Biochemist: The surface in question belongs to a PD(D/E)XK endonuclease domain-containing protein. It combines one face of a helix, the edge of a neighbouring strand and the loop that follows, so it is largely greasy, with acidic side chains at its rim. An 89-residue minibinder covers it. These are the two sequences.
Target: MDINHRGCLAEYSFASECMKRGIEVSFPLLDSSTYDCIVDYKGKLLKIQVKSTGKVPQENRSTVHVTFHGHYPIDKVDYFAIYVDLYEGFFIFPNNGKQTAIRLSRGNVNSKYYNNYSFTDN
Starting binder: MSLKDFLKLFENFKGEGFKHLVLNPRVILKQYRKLKKEGKLDPEAEKKAKEFKKEFEKEKKKYRKKHGNIISAKELNKMGEKVLKKIFK
What holds the two together at the outset?

Structural biologist: In the starting model, the binder's Phe13 sits against the target's Leu9 and Tyr12, while its Val27 also touches Tyr12. Binder Arg26 forms a salt bridge with target Glu11. Further along, binder Ile70 covers the target's Pro28 and Ile38, and binder Ile71 pairs backbone to backbone with target Phe27. Binder Ala73 nestles against target Met19 and Phe27. The structures are models, and whether each mutation strengthens, weakens or preserves binding is likewise computed, not measured.

Biochemist: Trial 1 makes Lys19Glu in a binder loop, reversing a charge. Does the reference, for now the starting design, change?

Structural biologist: No, the mutation is predicted to be neutral, and the reference keeps Lys19. Neither the lysine nor the glutamate has a steady contact with the target. The likely reason is simply that the side chain is too remote for its charge to matter much.

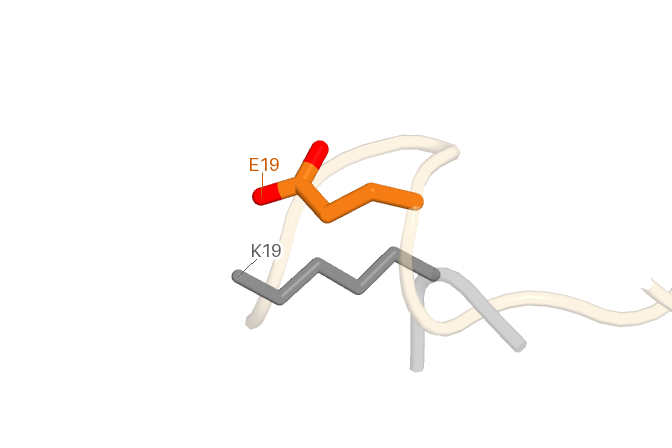
Close-up of Lys19Glu, with the old side chain in gray and the new one in orange; target residues would be blue, but none is close enough to be drawn. Dashes in these pictures mark polar contacts in a single prediction; the text follows the consensus of the predictions, so the two can differ.

Biochemist: Trial 2 combines Gly17Ile + Gln31Met + Asn69Asp. Two add greasy side chains, and the third swaps an amide for an acid. How does the set fare?

Structural biologist: It is favored by the calculation, so all three mutations enter the reference. Gly17 has no steady contact, whereas Ile17 touches target Ser13 and its backbone hydrogen-bonds to target Ser16. Gln31 only grazes target His5; Met31 lies against target Leu9, a better match for a greasy side chain, which may be part of the gain. Asp69 keeps the backbone pairing with target Leu29 and the contact with Leu30, but loses the side-chain hydrogen bonds Asn69 made to the backbone of both. The trial cannot say which mutation deserves the credit.

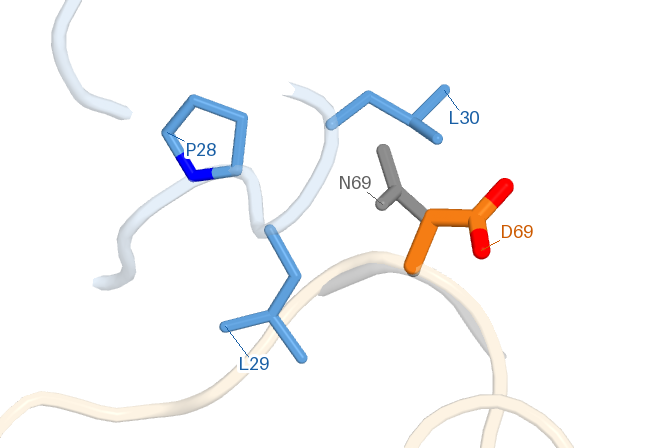
Close-up of Asn69Asp beside target residues Pro28, Leu29 and Leu30.

Biochemist: Trial 3 tests Leu21Lys + Lys60Phe + Ile70Glu on that new reference. Two greasy side chains become charged, and one charged side chain becomes aromatic. What follows?

Structural biologist: Predicted binding is greatly reduced, and none of the three is kept. In the reference, binder Leu21 touches target Tyr12 and Met19, Lys60 lies along target Leu29, and Ile70 covers target Pro28 and Ile38. The variant's placement is too uncertain for its new contacts to be read. A plausible reason is that Glu70 puts a charge where the target offers mainly greasy surface, though the three effects cannot be separated.

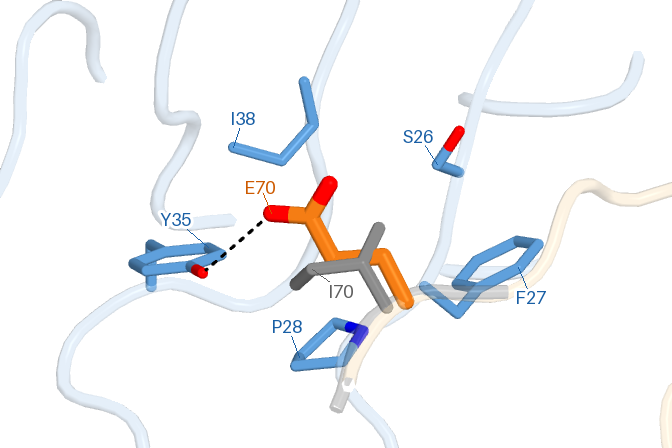
Close-up of Ile70Glu near target residues Ser26, Phe27, Pro28, Tyr35 and Ile38.

Biochemist: Trial 4 is a single, modest change, Asn24Ser, in the loop before the binder's second helix. Is the shorter polar side chain tolerated?

Structural biologist: It is a poorer predicted binder, so Asn24 stays. Asn24 comes only marginally close to target Tyr12 and Phe27, and Ser24 has no steady contact at all. Elsewhere, binder Met31 gains a contact with target His5. The smaller side chain probably gives up what little reach Asn24 had, but so slight a loss does not fully explain the result.

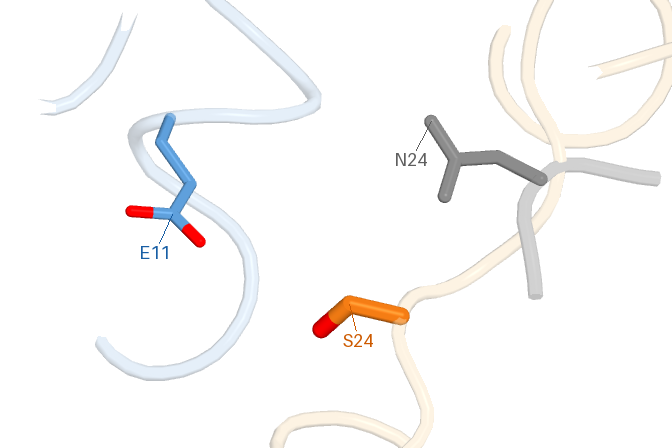
Close-up of Asn24Ser, with the old binder laid onto the new pose and target residue Glu11 drawn.

Biochemist: Trial 5 brings together Glu16Pro + Arg26Glu + Ile70Leu. The first two alter charge, while the third keeps a greasy side chain. What is the verdict?

Structural biologist: The combination is strongly disfavored by the calculation, and the reference stands. The whole pose shifts. Arg26 had hydrogen bonds to target Tyr12 and to the backbone of target Pro28; Glu26 merely touches Tyr12. Binder Lys30 also loses its salt bridge with target Glu11, and binder Leu21 its contact with Met19. Leu70, by contrast, still covers Pro28 and Ile38. Reversing the charge at position 26, close to an acidic part of the target, is a likely contributor, but the trial does not isolate it.

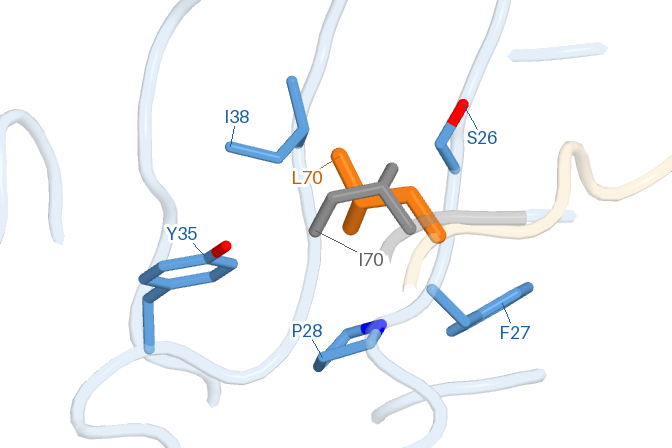
Close-up of Ile70Leu near target residues Ser26, Phe27, Pro28, Tyr35 and Ile38.

Biochemist: Trial 6 goes to the binder's very last residue with Lys89Asn. Does losing that positive charge matter?

Structural biologist: The mutation is predicted to be harmless but no improvement, so Lys89 remains. Neither side chain has a steady contact with the target, and the tail is probably just too far from the interface to have much influence.

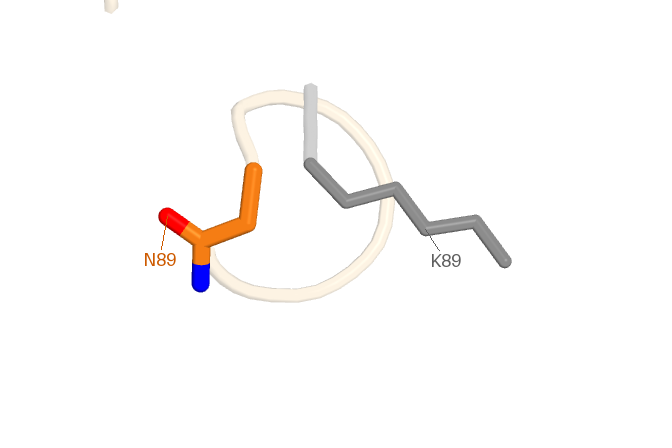
Close-up of Lys89Asn, with no target residue close enough to be drawn.

Biochemist: Trial 7 replaces a charged residue in the middle of the binder's second helix, Lys30Phe. The target's helix has greasy residues nearby, so does an aromatic ring suit the spot?

Structural biologist: Predicted binding is reduced, and Lys30 is retained. The lysine touches target Cys8, Leu9 and Tyr12 and forms a salt bridge with target Glu11. Phe30 does find His5, Cys8 and Leu9, but an uncharged ring cannot pair with Glu11, which may be the main cost. Binder Phe18 gains contacts with target Ser16, Met19 and Lys20, while binder Arg26 loses its hydrogen bond to the backbone of Pro28.

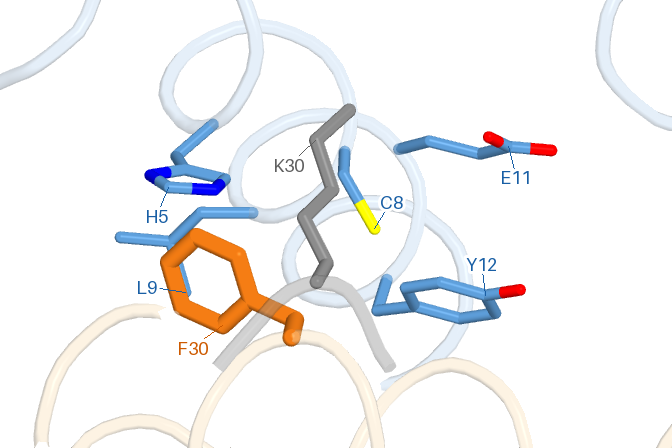
Close-up of Lys30Phe near target residues His5, Cys8, Leu9, Glu11 and Tyr12.

Biochemist: One helical turn on, trial 8 makes Lys34His. Can a smaller, ring-shaped polar side chain do the same work?

Structural biologist: Apparently so: the change is predicted to be neutral, and the reference keeps Lys34. The lysine rests against target His5. His34 stays there, adds a hydrogen bond to His5 and also touches Cys8. Both side chains are polar and both reach His5, which may be why the swap costs nothing, though the extra contacts bring no predicted gain.

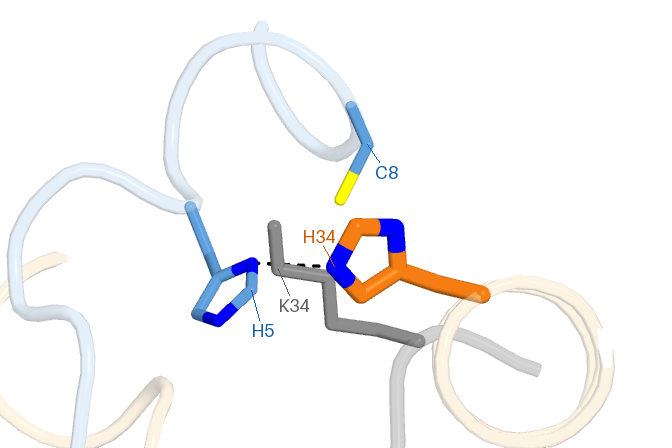
Close-up of Lys34His near target residues His5 and Cys8.

Biochemist: Trial 9 exchanges one greasy side chain for another in the binder's last helix, Leu76Met. Does so conservative a change register?

Structural biologist: It does, as a better predicted binder, and Met76 joins the reference. Leu76 sits on target Phe27, whereas Met76 lies against target Leu29. Binder Arg26 also turns from Tyr12 to hydrogen-bond with the backbone of Leu29. The longer, unbranched methionine perhaps reaches Leu29 more easily. Since this is a single mutation, the gain belongs to it.

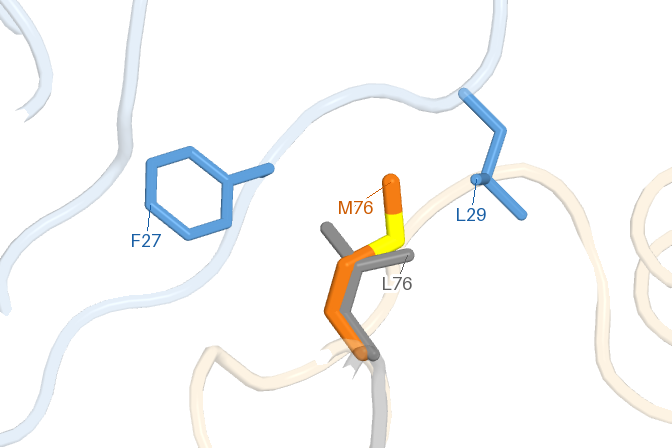
Close-up of Leu76Met near target residues Phe27 and Leu29.

Biochemist: Trial 10 builds on the Met76 reference with Asn12Asp + Leu21Met + Asn24Leu. Does methionine serve equally well at position 21?

Structural biologist: Not in this company: the set is predicted to be highly deleterious, and none of it is kept. Leu21 touches target Ser16, Met19 and Phe27, but Met21 has no steady contact. Leu24 has none either, and Asp12 meets target Met1. Binder Lys30 and Lys34 lose their contacts with Leu9 and His5. Methionine is greasy too, so polarity cannot explain the loss at 21; its different shape may fit less well. The individual shares remain unknown.

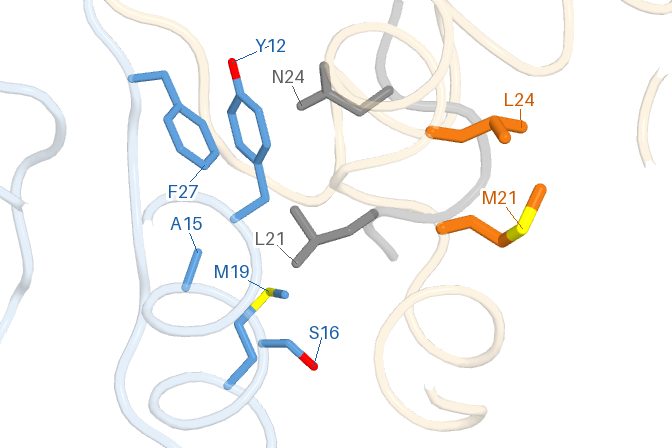
Close-up of Leu21Met and Asn24Leu near target residues Tyr12, Ala15, Ser16, Met19 and Phe27.

Biochemist: Trial 11 returns to Lys30Phe, now alongside Met76. Does the new background alter the answer?

Structural biologist: It does not; the mutation is again disfavored by the calculation, and Lys30 stays. In this reference, Lys30 hydrogen-bonds to the backbone of target Cys8, touches Leu9 and pairs with Glu11. Phe30 has only His5 and Cys8. As before, the lost charge pairing is the likeliest reason.

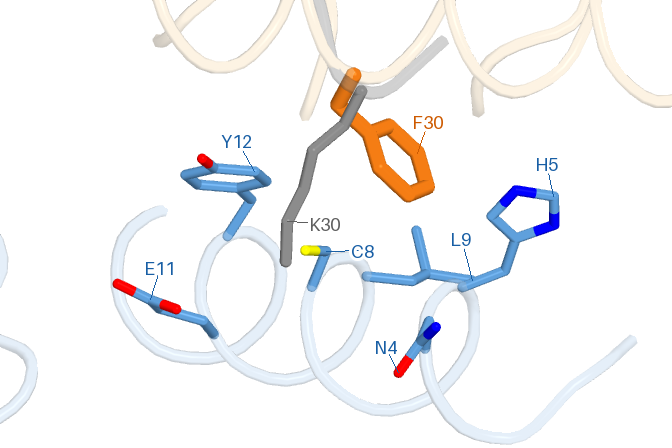
Close-up of Lys30Phe near target residues Asn4, His5, Cys8, Leu9, Glu11 and Tyr12.

Biochemist: Trial 12 tries Arg26Lys + Lys30Tyr + Ile71Leu. Position 26 stays positive, position 30 gets a ring with a hydroxyl, and position 71 stays greasy. Is that gentler?

Structural biologist: No, predicted binding falls sharply, and the reference is unchanged. Arg26 hydrogen-bonds to the backbone of target Pro28 and Leu29 and forms a salt bridge with target Asp31; Lys26 keeps only the Pro28 bond and touches Leu29. Tyr30 hydrogen-bonds to the backbone of His5 but cannot replace the salt bridge with Glu11. Leu71 keeps its backbone pairing with Phe27, yet its side chain no longer touches that residue. Losing two charge pairings probably hurts, though the blame cannot be divided.

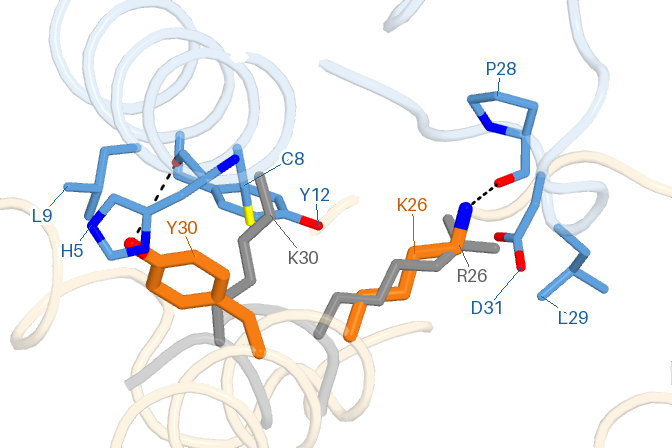
Close-up of Lys30Tyr and Arg26Lys near target residues His5, Cys8, Leu9, Tyr12, Pro28, Leu29 and Asp31.

Biochemist: Trial 13 enlarges a small residue at the start of the last helix, Ala73Leu. Is there room for more greasy surface?

Structural biologist: Seemingly not, as the mutation is predicted to be severely harmful, and Ala73 stays. The alanine touches target Met19, Val25 and Phe27 and pairs with Val25 through its backbone. Leu73 keeps that pairing but loses the side-chain contact with Val25. Binder Met76 also leaves Leu29, and Arg26 gives up the Leu29 backbone. The added bulk probably crowds a tight spot.

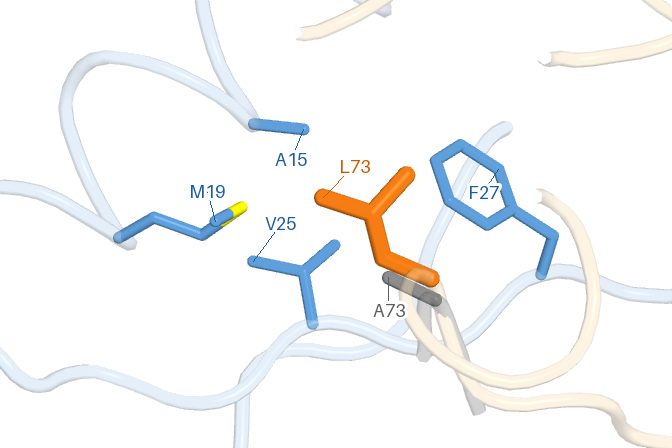
Close-up of Ala73Leu near target residues Ala15, Met19, Val25 and Phe27.

Biochemist: Trial 14 reverses a charge on the binder's third helix, Lys62Glu. Is the effect any larger than at position 19?

Structural biologist: Predicted binding is essentially unchanged, so Lys62 remains. Neither side chain has a steady contact with the target. Nearby, binder Lys60 gains a salt bridge with target Asp31, but no predicted benefit follows. Distance from the target is again the simplest explanation.

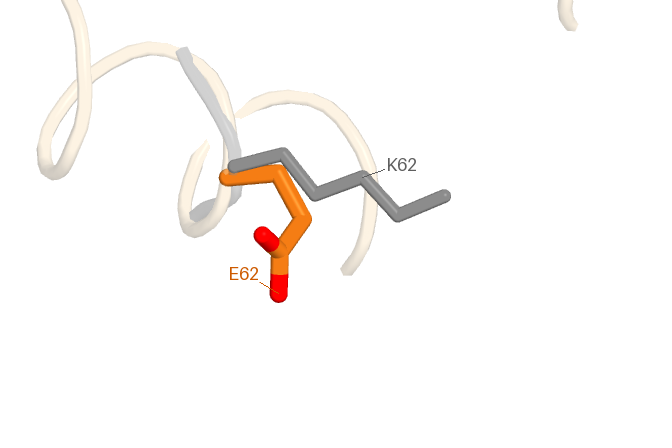
Close-up of Lys62Glu, with no target residue close enough to be drawn.

Biochemist: Trial 15 joins Asn12His + Ser72Arg + Ala73Met. The arginine might find an acidic partner, and the methionine is slimmer than leucine. Does that help?

Structural biologist: The trio is a far poorer predicted binder, and none of it is adopted. Arg72 does form a salt bridge with target Glu24, and His12 comes marginally close to Asp2. Met73, however, touches target Ala15 and Phe27 while losing Met19 and the side-chain contact with Val25. Binder Met76 again leaves Leu29. Excess size at position 73 would fit both this result and the leucine trial, but here it is not isolated.

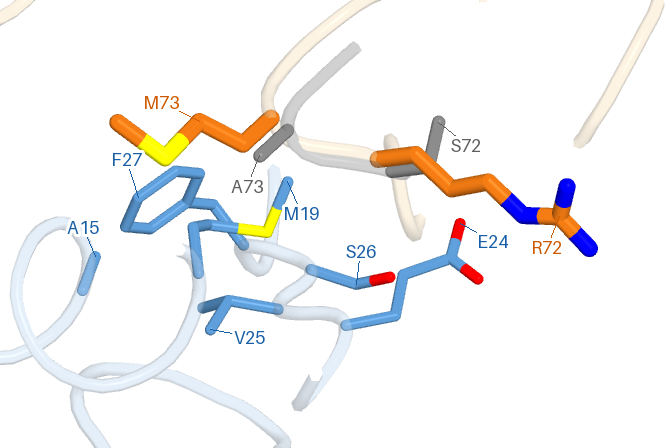
Close-up of Ala73Met and Ser72Arg near target residues Ala15, Met19, Glu24, Val25, Ser26 and Phe27.

Biochemist: Trial 16 sets Glu16Arg + Arg26Gln + Asp69Ala on the same reference. Can a neutral, polar side chain stand in for Arg26?

Structural biologist: The combination is predicted to be deleterious, and the reference holds. Gln26 hydrogen-bonds to target Tyr12 but loses the backbone of Pro28 and Leu29 as well as the salt bridge with Asp31, which an uncharged side chain cannot form. That is a reasonable suspect. Ala69 keeps the contacts Asp69 had with Leu29 and Leu30, so they show no cost there, and Arg16 only skims Met1.

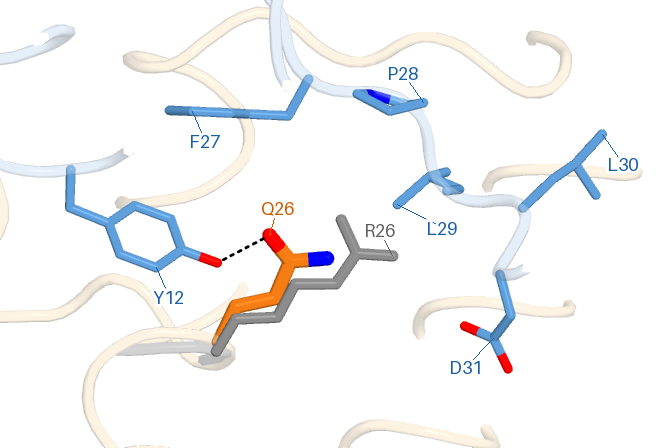
Close-up of Arg26Gln near target residues Tyr12, Phe27, Pro28, Leu29, Leu30 and Asp31.

Biochemist: Which design stands at the end, and how does it compare with the start?

Structural biologist: It is the reference carrying Gly17Ile + Gln31Met + Asn69Asp + Leu76Met, and its predicted binding is much improved over the starting design.
Final binder: MSLKDFLKLFENFKGEIFKHLVLNPRVILKMYRKLKKEGKLDPEAEKKAKEFKKEFEKEKKKYRKKHGDIISAKEMNKMGEKVLKKIFK

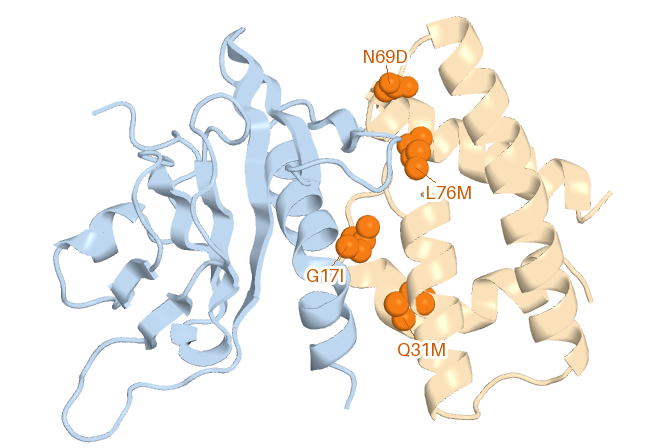
The whole final complex, with the target in pale blue, the binder in pale orange and the side chains that differ from the start as orange spheres.

Biochemist: What, then, does this target want from a binder?

Structural biologist: The predictions favor greasy side chains over its greasy patches. Binder Phe13, Val27 and Met31 serve the target's helix, Leu21 reaches Met19 and Phe27, and Ile70 and Ile71 cover the strand. Met76 against Leu29 has the clearest support, from a single mutation. Charge at position 70 looks unwise, though it was tested only in company; leucine there kept its contacts, but in a failing set.

Biochemist: And the charged positions?

Structural biologist: They favor a positive side chain at 30, facing Glu11: phenylalanine fails there twice on its own, and tyrosine fails within a set. Arginine looks best at 26, near Asp31, since glutamate, lysine and glutamine all appear in losing sets, but none was tested alone. Position 34 accepts lysine or histidine. Position 73 should stay small, and Asn24 is better left alone. Changes at 19, 62 and 89, away from the target, offer little predicted return. Whether any of these designs really binds remains unknown.